Target, a bacterial TIGR04076 family protein: MTKEVIRKYGERVGYSENELKIFHDGGHRIRQVERLSEASSLYTIEAEVVKACNCNSEHSIGQKFIIDVDGNFITKLCPKRMCVYLTSQLVVPVALINERLSEGLSPNDFHFMRYIRCPDTGVECLGYGEVTLKVQVVKRAKQK

Starting nanobody, numbered sequentially along its chain: EVQLVESGGGLVQAGGSLRLSCVASGIDIEDSQLAWYRQPPGNERDWVATIDYTGTRYADSVKGRFTVSRDNAKNTLYLQMNSLEPEDTATYYCWDMNEYIWGQGTLVTVSS

Computed backbone of the complex, before any changes:
């Protein structure tokens, strides 16, 4: 199973024979890929709109973006309007969660950025609107 | 192509019950984040209830009286409304939060 996970990873991302050797010789990346492969079957990341005012993309309170532990949106579970300004703010909390999972740590104990804001500063600050997302890790929802 | 069609509205006496249906086509409601809203005459739309893969949420004004549910096999969202009050009089809409699609609405009138 461990060797199979690593082999499948190398095939999927397209490592050459030489690149696969370099990957194996690193050691710690093997362990981290194994942990992330296991975590991906157990968890997803949820970003929920908890504040929304005057949003041009019409994001609204309660709306959720669902992301796998590798940082991909699970698009069938997401709003079809995925504002790039808002969603780009997810990079840091998702990376923090990924790092914790790669080291076998509890994923919801990432130390900051549980709440993130759209860069739009709102009408009072020479912007237009405001959106806030709450980020957390949840057990993987039913697929398909 | 994606459509939501509400039904089940009508006239009901205060204290009564009514079940609304919202039939979806072009999507699988199992994957969707779905909500009920209502628009009282002459007023803005108000949120009533939401159902998604994590569960259900309700506005304080309907907690304990209204229940949202879905039947994935029939691709249908339901709103069970009990202990109806005249203040519940409104046009009720289903809303798909992922597709940004509203249904056409169904009128509920609660007489005193």

All structures and outcomes here are computed rather than measured, with each effect drawn from a comparison of predicted interfaces.

Think of the first step, Gln33→Tyr in the binder's CDR1, as a downgrade to predicted binding. Gln33 rests against target Lys64 and hydrogen-bonds to its backbone, whereas the tyrosine variant cannot be placed reliably. A rigid ring probably cannot reproduce the bond made by the flexible amide. The starting design remains the parent sequence, the best so far and the base for the next step.

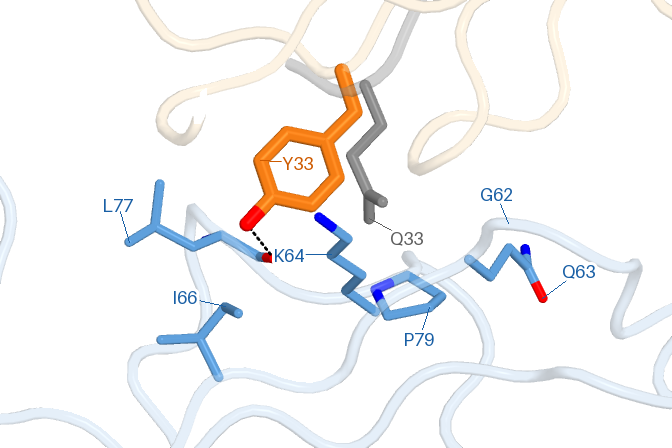
Gln33→Tyr near target Lys64, with the old side chain gray, the new one orange and target residues blue. The close-ups each come from a single predicted structure, whose polar contacts are dashed; the text follows the consensus of the predictions, so the two can differ.

Next to the parent sequence, the Thr50→Val/Arg57→Leu variant is predicted to bind worse. In CDR2, Thr50 has no steady partner, and Arg57 sits near the like charge of target Lys64. Removing that repulsion might seem helpful, yet no dependable complex emerges, and the old contacts do not explain why.

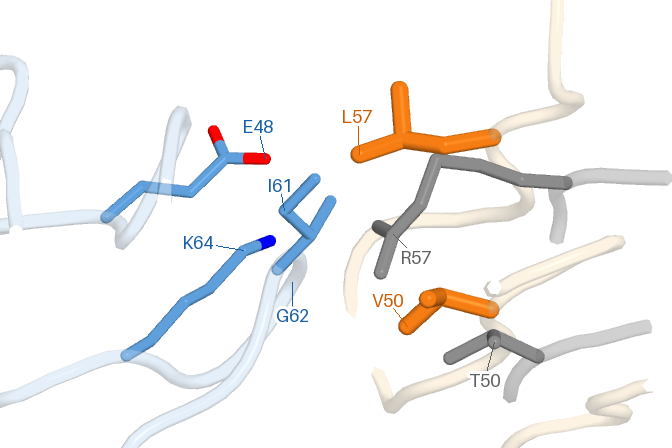
Thr50→Val/Arg57→Leu beside target Glu48, Ile61, Gly62 and Lys64.

Given Gly55→Ser/Arg57→Leu/Asn98→Met, binding is expected to diminish. Binder Gly55 has no stable contact, but Asn98 in CDR3 nestles against target Cys78 and Pro79 and bonds backbone to backbone with Lys80. The variant's placement is uncertain. A longer methionine may disturb that close fit, although the three replacements cannot be judged separately.

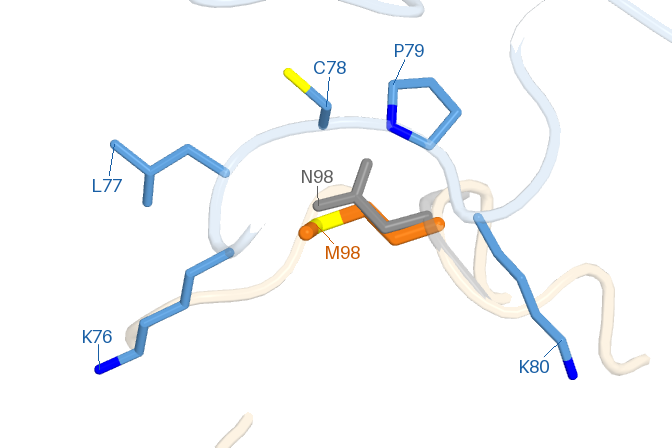
Asn98→Met beside target Cys78, Pro79 and Lys80.

Thr54→Asp/Gly55→Ser/Asn98→Gln yields a binder predicted to grip less firmly than the parent sequence. It alters both Thr54, which hydrogen-bonds to target Lys64, and the closely fitted Asn98, and it leaves no clear binding mode. Glutamine keeps the amide but adds a carbon, so length may matter at position 98.

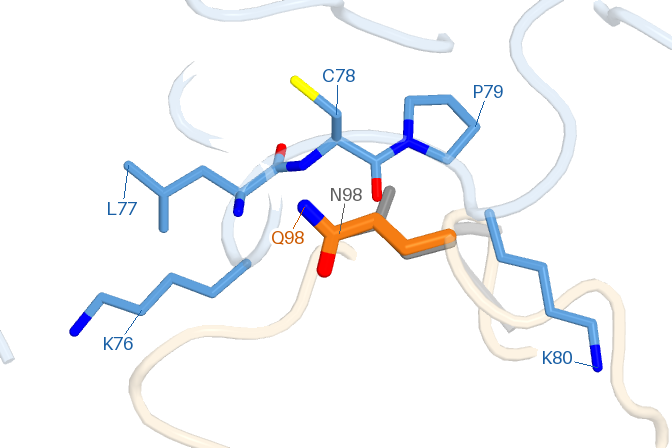
Asn98→Gln laid onto the parent pose, near target Cys78, Pro79 and Lys80.

The set Glu30→Leu/Asp52→Arg/Thr54→Ser underperforms the parent sequence in the prediction. Binder Glu30 has no regular partner, while Asp52 forms a salt bridge and Thr54 a hydrogen bond with target Lys64. The new contacts are uncertain, but arginine would put a bulky positive group beside that lysine, a plausible source of repulsion.

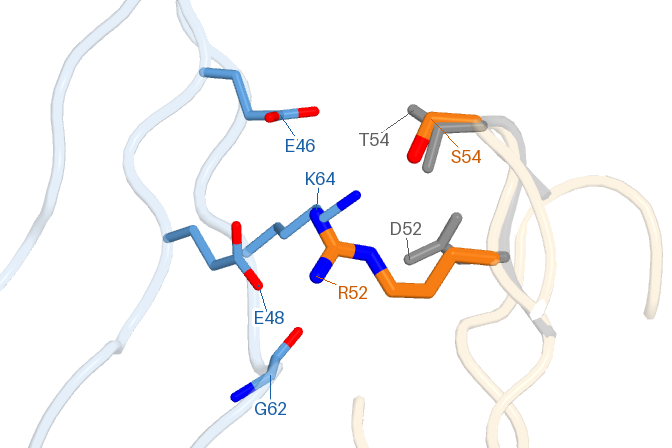
Asp52→Arg/Thr54→Ser laid onto the parent pose, near target Glu48, Gly62 and Lys64.

Think of Thr50→Val/Gly55→Ser/Trp95→Tyr as an upgrade to modelled binding. None of the old residues has a steady contact. Now Val50 grazes target Ile61 and Gly62, Ser55 brushes Lys64, and Tyr95 just reaches Ser60. Elsewhere, binder Glu30 and Arg57 gain salt bridges to target Lys144 and Glu48 respectively, and binder Tyr53 bonds to the backbone of target Leu77. Hydrogen bonds from Thr54 to target Lys64 and from Tyr100 to the target Ser57 backbone disappear.

With such light direct contacts, the benefit may come from the interface settling differently, and no single replacement can claim it. All three enter the parent sequence.

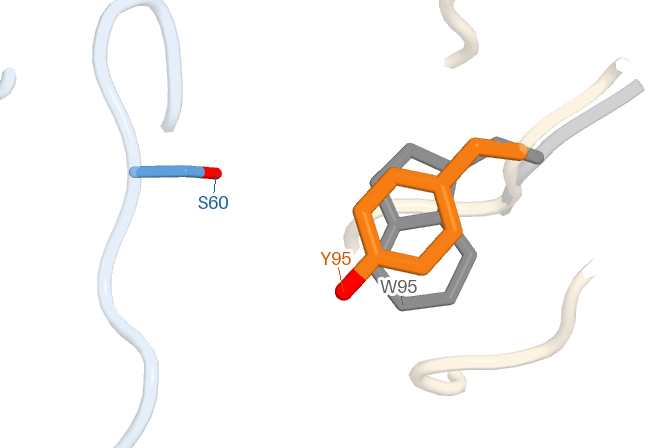
Trp95→Tyr beside target Ser60.

Next to this new parent sequence, Val50→Glu/Tyr53→Val/Asn98→Val is predicted to bind far worse, with no trustworthy arrangement on the target. Tyr53 lies against target Ile66 and Leu77, and valine lacks both its reach and its hydroxyl. A charge near the nonpolar target Ile61, or a branched side chain beside target Pro79, could also contribute.

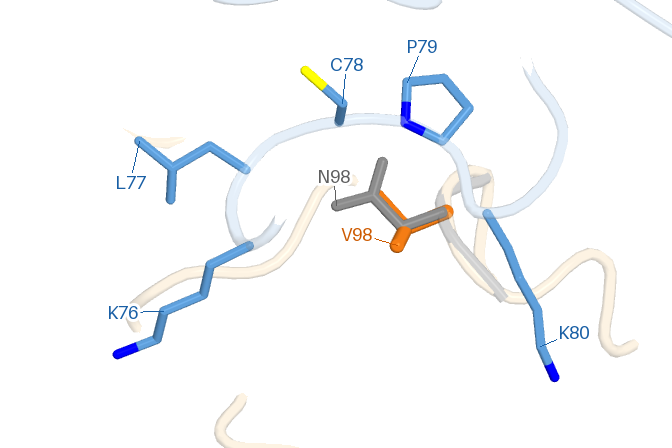
Asn98→Val laid onto the parent pose, near target Cys78, Pro79 and Lys80.

Given Tyr53→Leu, expected binding is about the same. Leucine gives up the contact with target Ile66 and the bond to Leu77, but sits against Leu77 and Ala141. Binder Gln33 now bonds to the target Leu77 backbone, and framework Trp47 meets target Ile61, while Gln33 and Arg57 lose their packing against target Gln63 and Gly62 respectively. These exchanges seem to balance, suggesting that the ring is dispensable. The parent sequence keeps tyrosine.

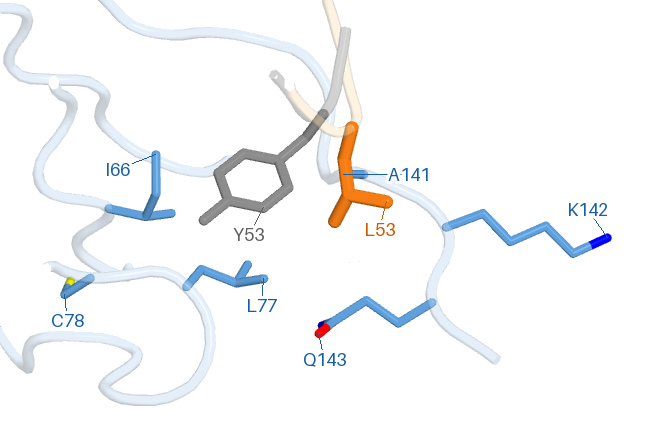
Tyr53→Leu among target Ile66, Leu77 and Ala141.

Met97→Ser/Glu99→Trp yields a binder with a far weaker predicted grip and no settled position. Met97 spreads over target Ser60, Gly62 and Gln63, and Glu99 forms a salt bridge with target Lys80. Serine is probably too short to cover that surface, and tryptophan cannot supply the charge. Either loss could matter.

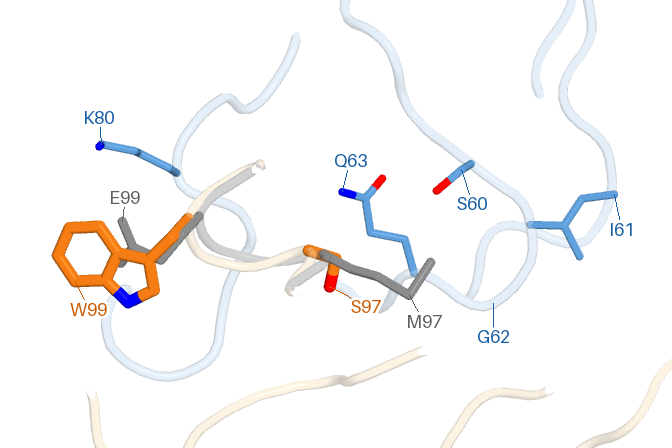
Met97→Ser/Glu99→Trp laid onto the parent pose, near target Ser60, Gly62, Gln63 and Lys80.

Set against the parent sequence, Asp31→Gly/Asp52→Asn/Asn98→Ala falls far behind in predicted binding. Asp31 forms salt bridges with target Lys76 and Lys144, and Asp52 with target Lys64. This step removes both charges and trims the side chain lying against target Cys78 and Pro79. The resulting complex is uncertain, and the loss cannot be assigned to one replacement.

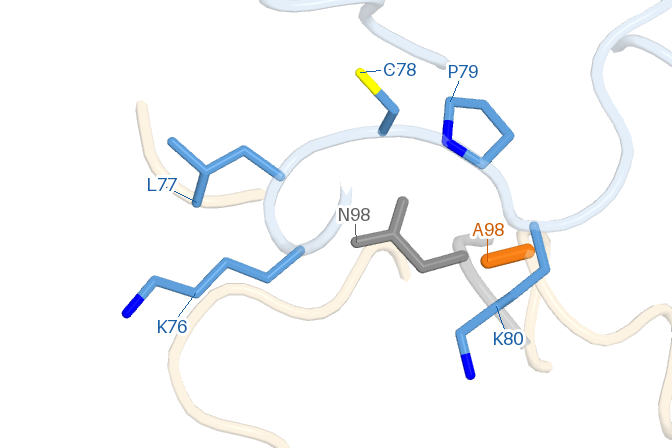
Asn98→Ala beside target Cys78, Pro79 and Lys80.

Think of Asn98→Thr/Glu99→Lys as a large downgrade to computed binding. Threonine introduces a branch next to the backbone where Asn98 fits closely, and lysine puts a like charge where Glu99 pairs with target Lys80. Crowding and repulsion are both reasonable guesses, though there is no reliable structure of the variant to check them against.

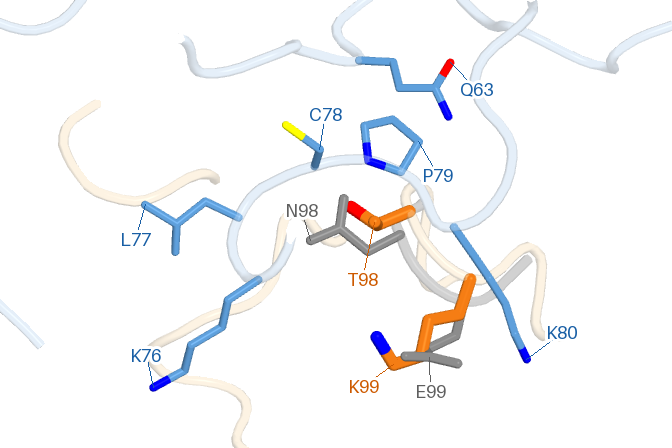
Asn98→Thr/Glu99→Lys laid onto the parent pose, near target Cys78, Pro79 and Lys80.

Next to the parent sequence, the Asn98→Tyr/Glu99→Gln/Tyr100→Phe variant is modelled as binding far worse, and its orientation is unresolved. Tyr100 lies among target Glu58, Pro79, Lys80 and Arg81, hydrogen-bonding to His59, Gln63 and the Arg81 backbone. Phenylalanine keeps the ring but drops the hydroxyl, probably breaking part of this network. Added bulk at 98 and the lost charge at 99 may compound the damage.

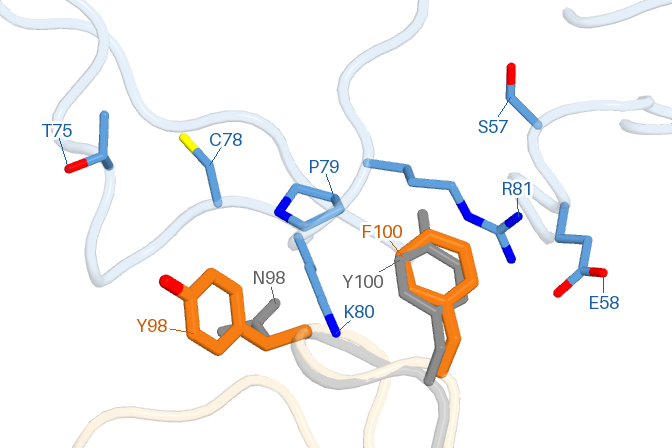
Asn98→Tyr/Tyr100→Phe among target Glu58, Pro79, Lys80 and Arg81.

Given Asp52→Ser, binding is expected to improve greatly. Aspartate pairs with the charged tip of target Lys64. Serine still lies against that lysine, but now bonds to it through its own backbone and also hydrogen-bonds to the backbone of target Gly62. Binder Trp47 and Val50 settle onto target Ile61 and Gly62 respectively, while Glu30 loses its salt bridge to target Lys144, and Asp31 its bridge and packing with target Lys76.

The smaller residue probably lets CDR2 sit closer, and snug backbone bonds can be worth more than salt bridges exposed to water. This replacement is tested alone, so the gain is its own, and it joins the parent sequence.

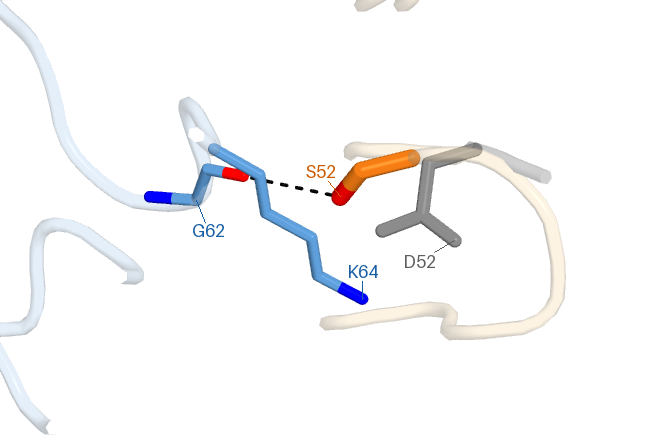
Asp52→Ser beside target Gly62 and Lys64.

Asp31→Gly yields a binder predicted to hold the target far less firmly. Asp31 only skims target Lys76 and Leu77, and glycine still skims Leu77, so local contacts explain little. Farther away, binder Ser52 loses its hydrogen bonds to target Gly62 and Lys64, and Tyr100 loses its bond to the target Arg81 backbone. Glycine may loosen CDR1 and thereby shift the neighbouring loops. Asp31 stays.

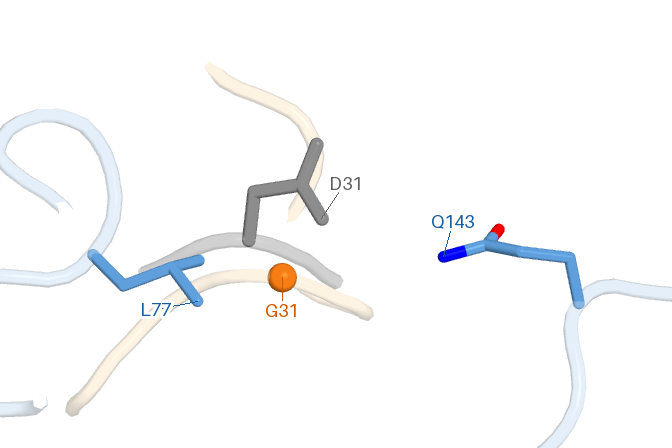
Asp31→Gly near target Leu77 and Gln143.

The pair Thr54→Asp/Arg57→Leu outperforms the parent sequence in predicted binding. Position 54 has no steady contact before or after. Arg57 forms a salt bridge with target Glu48 and leans on Ile61, whereas leucine only brushes those residues and Gly62, so the contacts do not explain the gain. Both replacements appear in earlier losing combinations, which suggests that their value may depend on the surrounding sequence. Both are carried forward.

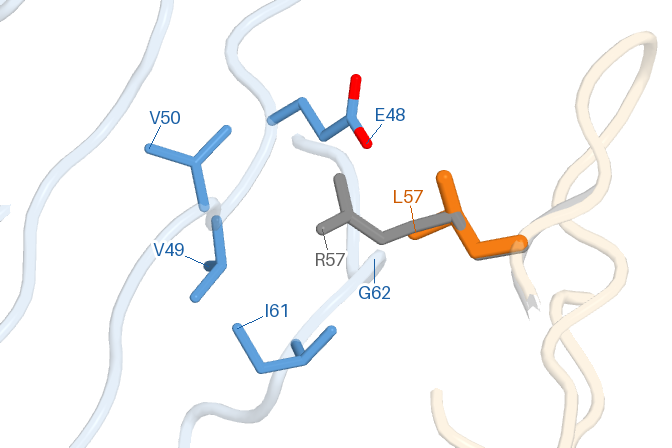
Arg57→Leu beside target Glu48, Ile61 and Gly62.

The best design overall carries Thr50→Val/Asp52→Ser/Thr54→Asp/Gly55→Ser/Arg57→Leu/Trp95→Tyr. It has a confidently modelled interface and is predicted to bind far better than the starting nanobody.

Final sequence: EVQLVESGGGLVQAGGSLRLSCVASGIDIEDSQLAWYRQPPGNERDWVAVISYDSTLYADSVKGRFTVSRDNAKNTLYLQMNSLEPEDTATYYCYDMNEYIWGQGTLVTVSS

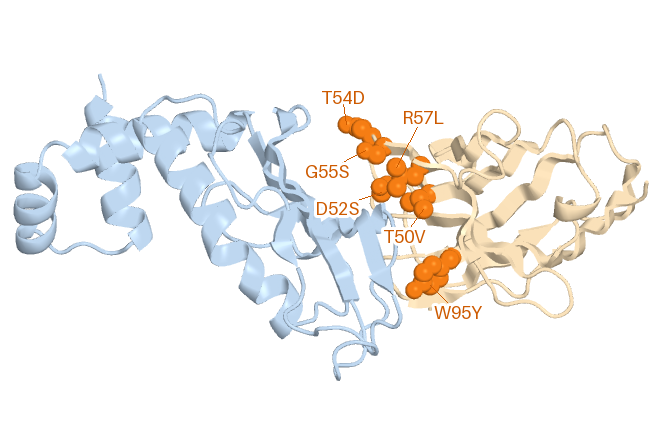
The whole final complex, with the target pale blue, the binder pale orange and side chains that differ from the start as orange spheres.

Against this target, the predictions favor a close fit to two stretches, Glu58 to Ile66 and Leu77 to Arg81, secured largely by hydrogen bonds involving backbone. In the binder's CDR3, they favor a long nonpolar Met97, a compact Asn98, an acidic Glu99 facing target Lys80, and Tyr100 with both ring and hydroxyl. Every variant that alters these residues fares worse, though none tests one alone.

In CDR2, the clearest preference is a small polar serine at 52. Position 53 accepts tyrosine or leucine against target Leu77. Val50 and framework Trp47 cover target Gly62 and Ile61, and Ser55 hydrogen-bonds to target Lys64 in the final complex, but Val50, Asp54, Ser55, Leu57 and CDR3's Tyr95 are supported only in combination. In CDR1, the predictions favor keeping the Gln33 amide and Asp31.

They argue against tyrosine at binder position 33, glycine at 31 and, less directly, positive charges at 52 and 99 facing the target's lysines. They also favor judging the whole interface, since a salt bridge can be worth giving up and a residue with little direct contact can be worth keeping.